The target is a MerR-family DNA-binding transcriptional regulator from a bacterium of the FCB group. The site considered here is mostly helical, with exposed tyrosines among charged side chains and a neighbouring strand. The binder is a nanobody, and residues are numbered sequentially along each chain.

Target sequence: MPEFKINRVYYSISEVSKLTGVEPYVLRYWETEFEQLKPSKNKAGNRIYTNRDIKIIMMIKRLLRDEGYTIEGAKKVLRNYNPDEDPTDITIEDGKVKLSKISDPELRQDLIEIKKILELILSKL

Starting nanobody: QVQLQESGGGLVQPGGSLRLSCAASGSISSNNVMGWYRQTPGNQRELVATIIPGLPPNYADSLKGRFTISRENAENTVYLQMNSLKPEDTAIYYCKYTQEVTADSSVDYWGQGTQVTVSS

Predicted complex (target, then binder):
């Protein structure tokens, strides 16, 4: 009987901390300050993070640590942020989360369409 | 166990200033959050400001620009500079210290509170 491995779609706080470079106590603090960061809890009371939650965490980290926002300013930005509509892809490289640099959905869609057209042209040569 | 010692409250006229301090002692860890909350009679405690080492301070929107939180990490002491005080700032001000217990849990410690009264 072949071994069956289940890929994780959920992350513990320790896994998220390792992946994002944000310490657990900071993640729990952000949970109290940012209403958009509300991870579920399992039966033992431990937090369960999704890829949606990781997108929110990476947005908060970028705003506070890279872009110099105050927490008040970051809250305002997050009120208009919908991670489900964000075209940014989350990848894991060297045990770290990586985000796509393309954040404009209309530009990303245009680039995809241009790429398809160029590939079609090349195939007919 | 963590003990919190608050000081700096008192009576002040509108437009005046006060500086609150809170020193944490006992079983201190480096992974902690400190902050100030206030409470008027009949109301729940509300956030004033919080601070984590290495991150920007957080303030309640209503206090915009009048209050400044700072922290002396070597002494585990947090300060609240309150300027341009108004009668509605009259409250008991509480220091809060939140300490990590596990990756998923923390414990809160509260000071006894210091009264700030703003009246003409």
């Amino acid at each position: 009987m072949p071994e069956f491995k289940i890929n994780r779609v959920y992350y513990s706080i320790s896994e998220v901390s390792k992946l994002t470079g944000v310490e657990p106590y900071v993640l729990r603090y952000w949970e109290t300050e940012f209403e958009q960061l509300k991870p579920s809890k399992n039966k033992a009371g431990n937090r369960i993070y999704t890829n949606r939650d990781i997108k929110i965490i990476m947005m908060i980290k970028r705003l506070l640590r890279d872009e110099g926002y105050t927490i008040e300013g970051a809250k305002k930005v997050l009120r208009n942020y919908n991670p489900d509509e964000d075209p940014t892809d989350i990848t894991i490289e060297d045990g770290k989360v990586k985000l796509s640099k393309i954040s404009d959905p209309e530009l990303r869609q245009d680039l995809i369409e241009i790429k398809k057209i160029l590939e079609l042209i090349l195939s007919k040569l | 166990q963590v003990q919190l010692q608050e000081s700096g409250g008192g009576l002040v006229q509108p437009g005046g200033s006060l500086r609150l301090s809170c020193a944490a002692s006992g079983s201190i860890s480096s992974n902690n959050v400190m902050g100030w909350y206030r409470q008027t009679p009949g109301n729940q405690r509300e956030l004033v400001a919080t601070i984590i080492p290495g991150l920007p301070p957080n303030y309640a929107d209503s206090l915009k620009g009048r209050f400044t939180i700072s922290r002396e990490n070597a002494e585990n002491t947090v300060y609240l500079q309150m300027n341009s005080l108004k009668p509605e700032d009259t409250a008991i001000y509480y220091c809060k210290y939140t300490q990590e217990v596990t990756a998923d849990s923390s414990v809160d410690y509260w000071g006894q509170g210091t009264q700030v009264t703003v009246s003409s």

All structures and outcomes here are computed rather than measured, with the effect of each substitution inferred from a predicted complex.

At the start, binder N31, V33, T50 and I52 cover the target's Y25 and Y29. CDR3 gathers around target R28 and reaches R47, while binder N58 hydrogen-bonds to target E33.

## Mutant 1: V33->T

As a result of V33->T in CDR1, predicted affinity falls. Valine rests against target Y29, whereas the threonine mutant cannot be placed reliably on the target. The two side chains are similar in size, so the likely cost is a hydroxyl replacing a methyl beside the aromatic ring. The starting design remains the running best.

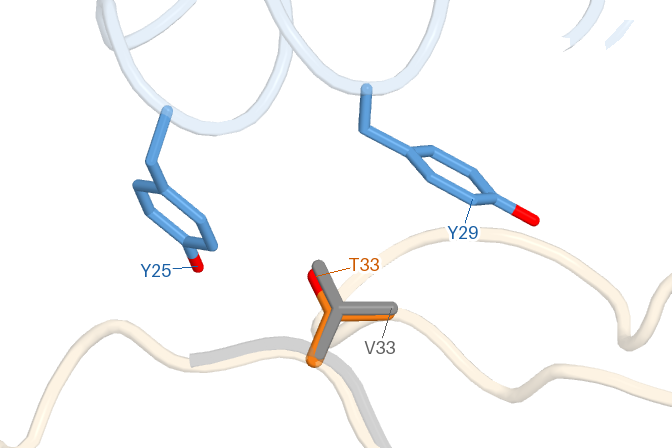
V33->T overlaid on the earlier pose near target Y25 and Y29, with the old side chain gray, the new one orange and target residues blue. These views use one predicted model apiece and draw its polar contacts as dashes; the text counts only contacts that most of the models share.

## Mutant 2: S30->L and D104->L

With S30->L and D104->L, modelled binding is probably looser than in the running best, and neither is kept. Binder S30 has no consistent contact, but D104 forms a salt bridge and hydrogen bonds with target R47 and touches I13 and N46. Leucine cannot supply that charge. This is a plausible cause, although the mutant's binding geometry is uncertain and the two effects are not separated.

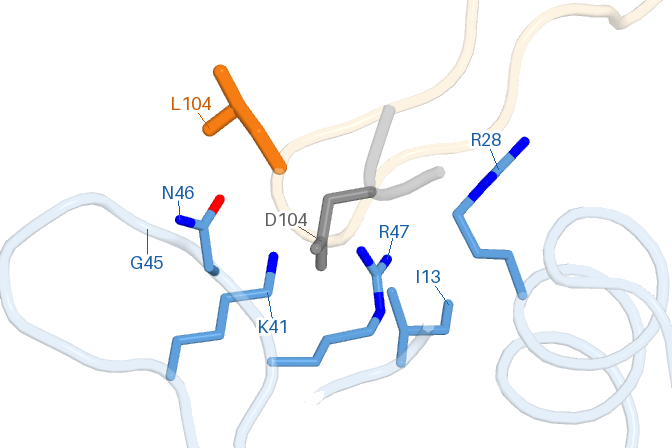
D104->L overlaid on the earlier pose near target I13, N46 and R47.

## Mutant 3: N31->K

The predicted effect of N31->K in CDR1 is favorable for binding. Lysine lies against target Y25, as asparagine does, and adds a salt bridge to target E23. Its long chain appears to suit both partners, offering methylenes to the ring and a charged tip to the carboxylate. Binder L55 also gains contact with target W30. This mutant becomes the running best.

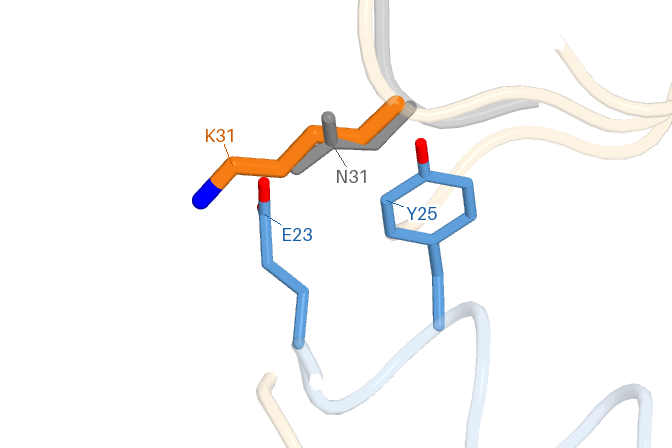
N31->K beside target E23 and Y25.

## Mutant 4: A103->S and D104->I

The CDR3 pair A103->S and D104->I is predicted to be affinity-lowering and is dropped. In the running best, A103 touches target P24 and bonds through its backbone to R28, while D104 pairs with target R47. The mutant yields no dependable arrangement. Loss of the acid is again suspect, though the serine may contribute.

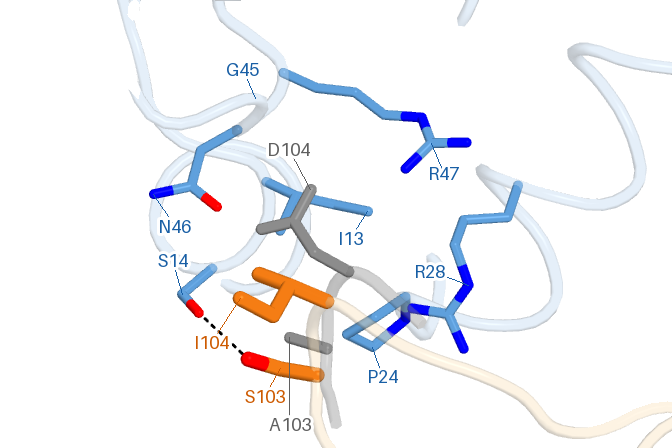
A103->S and D104->I with target P24, R28, N46 and R47.

## Mutant 5: D104->E

In the D104->E mutant, the binder's computed hold on the target is essentially unchanged. Glutamate preserves the salt bridge and hydrogen bonds to target R47 and also lies against it, suggesting that charge matters more than length here. Target R28 gains a hydrogen bond from binder S106 but loses packing with binder E100. The running best keeps D104.

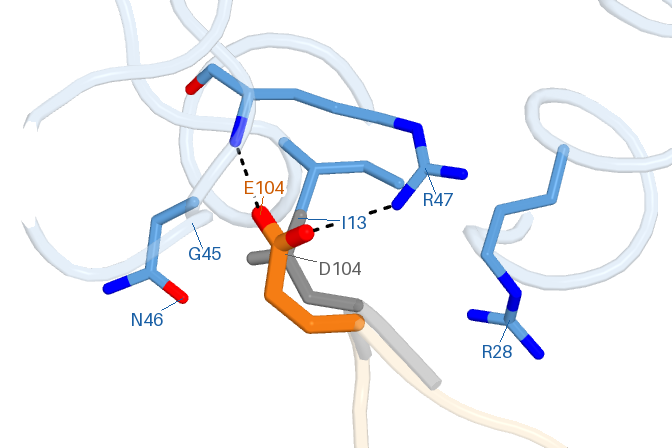
D104->E beside target I13, N46 and R47.

## Mutant 6: I28->T and S106->D

As a result of I28->T and S106->D, predicted affinity is gained. Binder position 28 makes no lasting contact with either side chain. At 106, a serine that only grazes target R28 gives way to an aspartate that forms a salt bridge with it. That pairing is the likelier cause, although it is not tested alone. Both substitutions are carried forward.

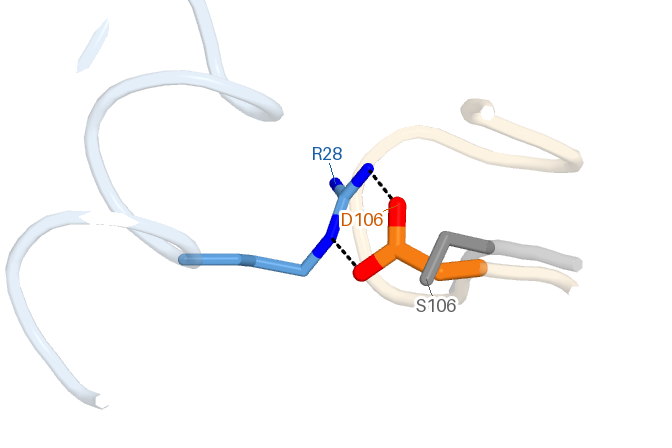
S106->D beside target R28.

## Mutant 7: L55->W

With L55->W in CDR2, binding is expected to be far tighter than in the running best. Leucine only skims target V26 and W30. Tryptophan settles against both and extends to K61, L64 and R65, its broad ring apparently covering nonpolar surface beyond leucine's reach. Binder P56 also meets target L64, while binder D104 loses contact with target I13. W55 joins the running best.

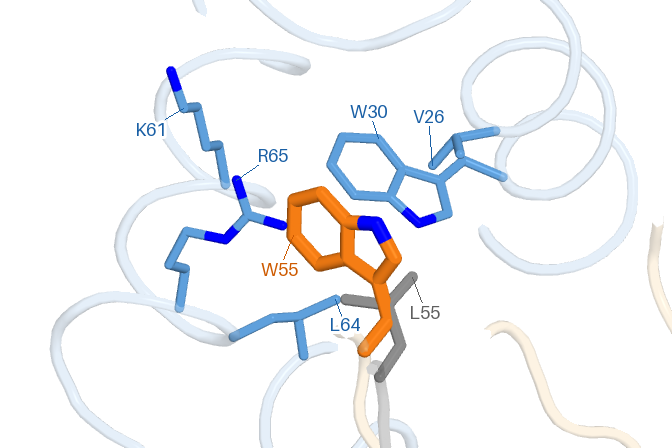
L55->W among target V26, W30, K61, L64 and R65.

## Mutant 8: P57->V

The predicted effect of P57->V in CDR2 is neutral for binding. Either residue only brushes target I71, which may explain the tolerance. Binder N58 gains a hydrogen bond to target Y29, and binder I52 loses contact with target V26. P57 stays.

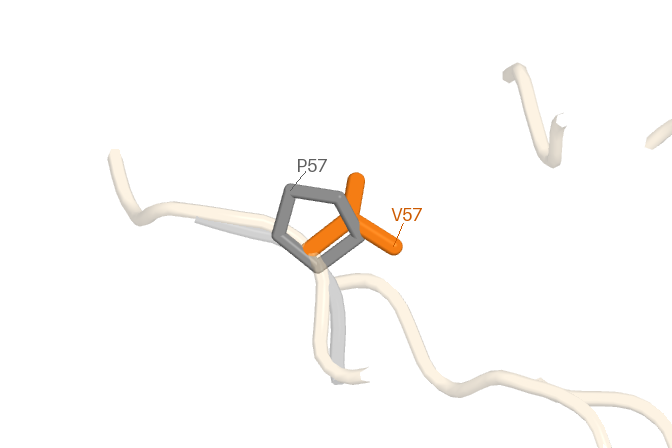
P57->V, with no target residue close enough to show.

## Mutant 9: V33->I and D108->E

The combination of V33->I and D108->E is modelled as affinity-preserving. Isoleucine keeps valine's contact with target Y29 and reaches Y25, and binder N58 again bonds to Y29, without evident benefit. Neither acid at binder position 108 engages the target consistently. The running best stands.

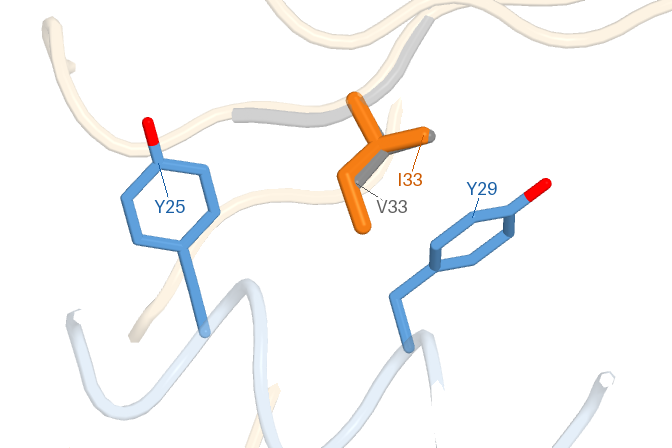
V33->I beside target Y25 and Y29.

## Mutant 10: W55->M

In the W55->M mutant, the binder's predicted hold is weaker. Methionine touches target Y29 and W30 but gives up V26, K61, L64 and R65. Binder P56 gains contact with target T70, while binder T50 loses its packing against Y29. A slim, flexible chain seems unable to replace the broad ring, and W55 is retained.

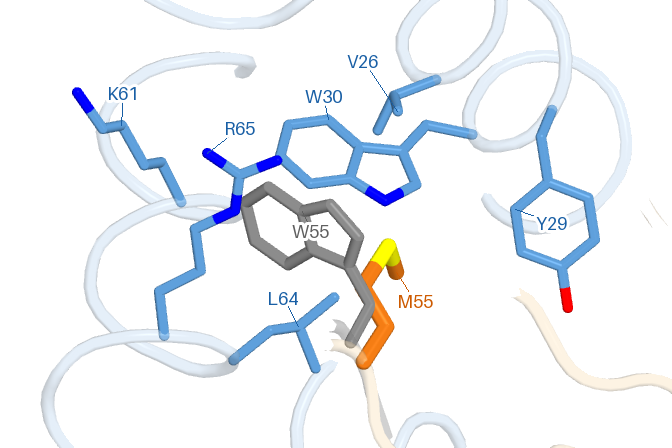
W55->M among target V26, Y29, W30, K61, L64 and R65.

## Mutant 11: N58->P

As a result of N58->P in CDR2, computed affinity declines. Proline still touches target I71 but loses asparagine's hydrogen bond to target E33. That loss, or proline's constraint on the backbone, probably outweighs a new contact between binder W55 and target V22. N58 stays.

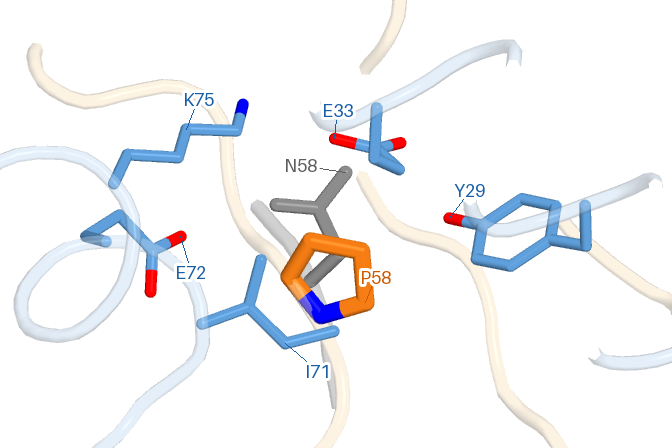
N58->P near target Y29, E33 and I71.

## Mutant 12: D108->E

With D108->E alone, modelled binding is probably indistinguishable from the running best. This CDR3 position has no stable target partner before or after, so a longer acid presumably has little to offer. It is not adopted.

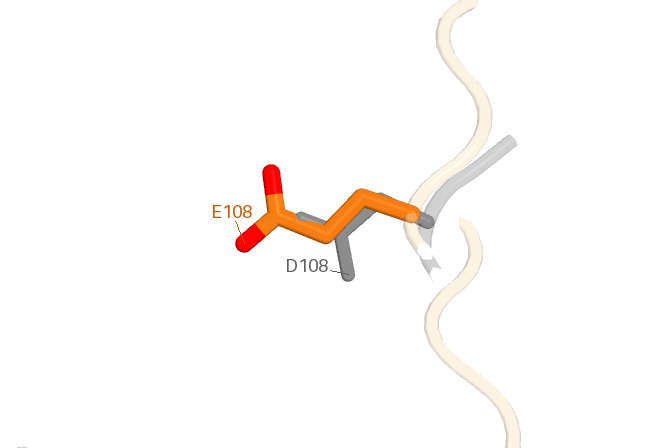
D108->E, with no target residue near enough to draw.

## Mutant 13: V33->I and P57->V

The joint effect of V33->I and P57->V is predicted to be neutral for binding. I33 again adds target Y25 to Y29, and V57 remains marginal to target I71. Binder W55 reaches target V22 and binder N58 bonds to target Y29, while binder I52 loses target V26. These small shifts bring no clear advantage, and neither substitution is kept.

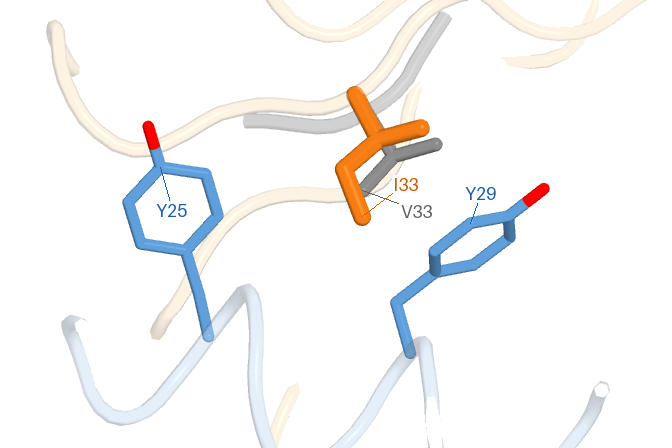
V33->I with target Y25 and Y29.

## Mutant 14: I52->K

I52->K in CDR2 is predicted to be strongly affinity-lowering. Isoleucine nestles among target Y25, V26 and Y29, and with lysine no convincing complex emerges. The likely penalty is burying a charge among side chains that cannot neutralize it, unlike binder K31, which has an acid within reach. I52 is retained.

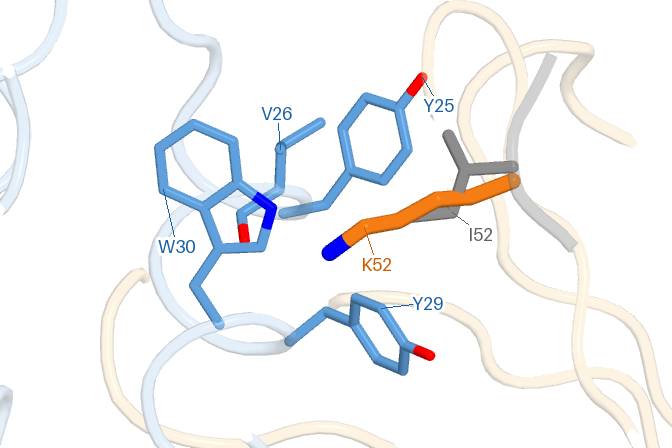
I52->K overlaid on the earlier pose among target Y25, V26, Y29 and W30.

## Mutant 15: D104->E

When D104->E is made in the present running best, the binder's predicted hold is unchanged. Glutamate keeps the polar bonds to target R47 and the contact with N46, and adds packing against I13 and R47. The shared carboxylate again seems to be what counts. D104 stays.

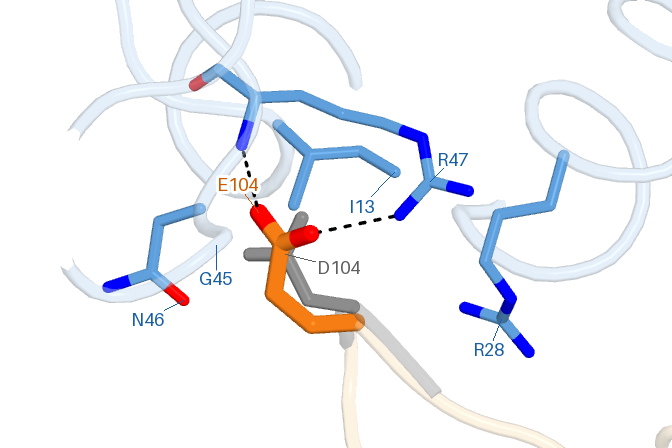
D104->E with target I13, N46 and R47.

## Mutant 16: D104->E and S105->V

With D104->E and S105->V, predicted affinity is neither gained nor lost. Glutamate engages target R47 as before. Valine loses the backbone hydrogen bond that serine makes to target R28, a loss perhaps tolerated because other CDR3 residues still hold that arginine. Neither is carried forward.

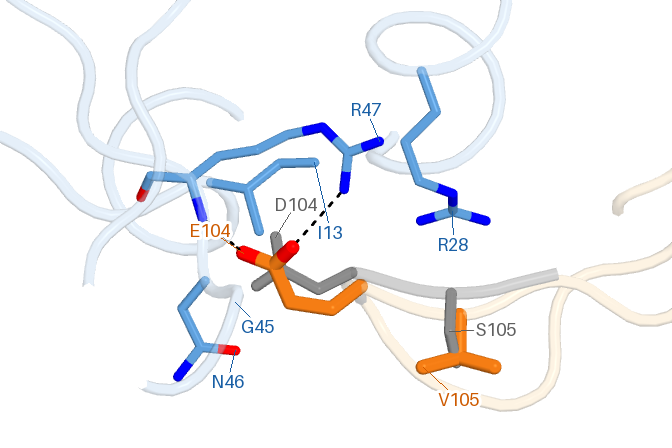
D104->E and S105->V near target R28, N46 and R47.

## Mutant 17: W55->Y

With W55->Y, modelled binding is probably looser than in the running best. Tyrosine keeps contact with target V26, W30, L64 and R65 but not K61. Its smaller, more polar ring apparently covers this patch less well, so W55 remains.

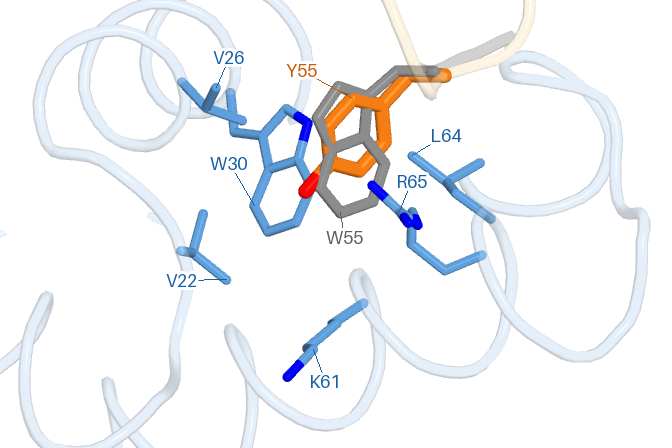
W55->Y among target V26, W30, K61, L64 and R65.

## What the predictions favor

The best design overall carries I28->T, N31->K, L55->W and S106->D, and is predicted to bind far better than the starting nanobody.

Final sequence: QVQLQESGGGLVQPGGSLRLSCAASGSTSSKNVMGWYRQTPGNQRELVATIIPGWPPNYADSLKGRFTISRENAENTVYLQMNSLKPEDTAIYYCKYTQEVTADSDVDYWGQGTQVTVSS

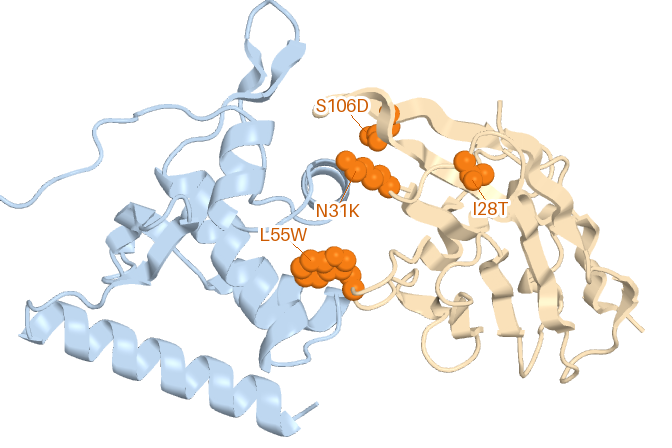
The final complex, with the target pale blue, the binder pale orange and the substituted side chains as orange spheres.

The predictions favor nonpolar packing against the target's aromatic residues. Tryptophan at binder position 55 spans the patch around target W30 and L64 and outperforms leucine, methionine and tyrosine. Isoleucine at binder 52 and valine or isoleucine at 33 suit the surface around target Y29, supported by hydrogen bonds from binder T50 to Y29 and from binder N58 to target E33.

Around this core they favor complementary charges on the binder: lysine at 31 for target E23, acids at 100 and probably 106 for target R28, and either aspartate or glutamate at 104 for target R47. Binder positions 57, 105 and 108 tolerate the substitutions tried. The predictions argue against lysine at 52, threonine at 33, proline at 58, a smaller side chain at 55 and, on the evidence of double mutants only, a hydrophobic replacement for the acid at 104.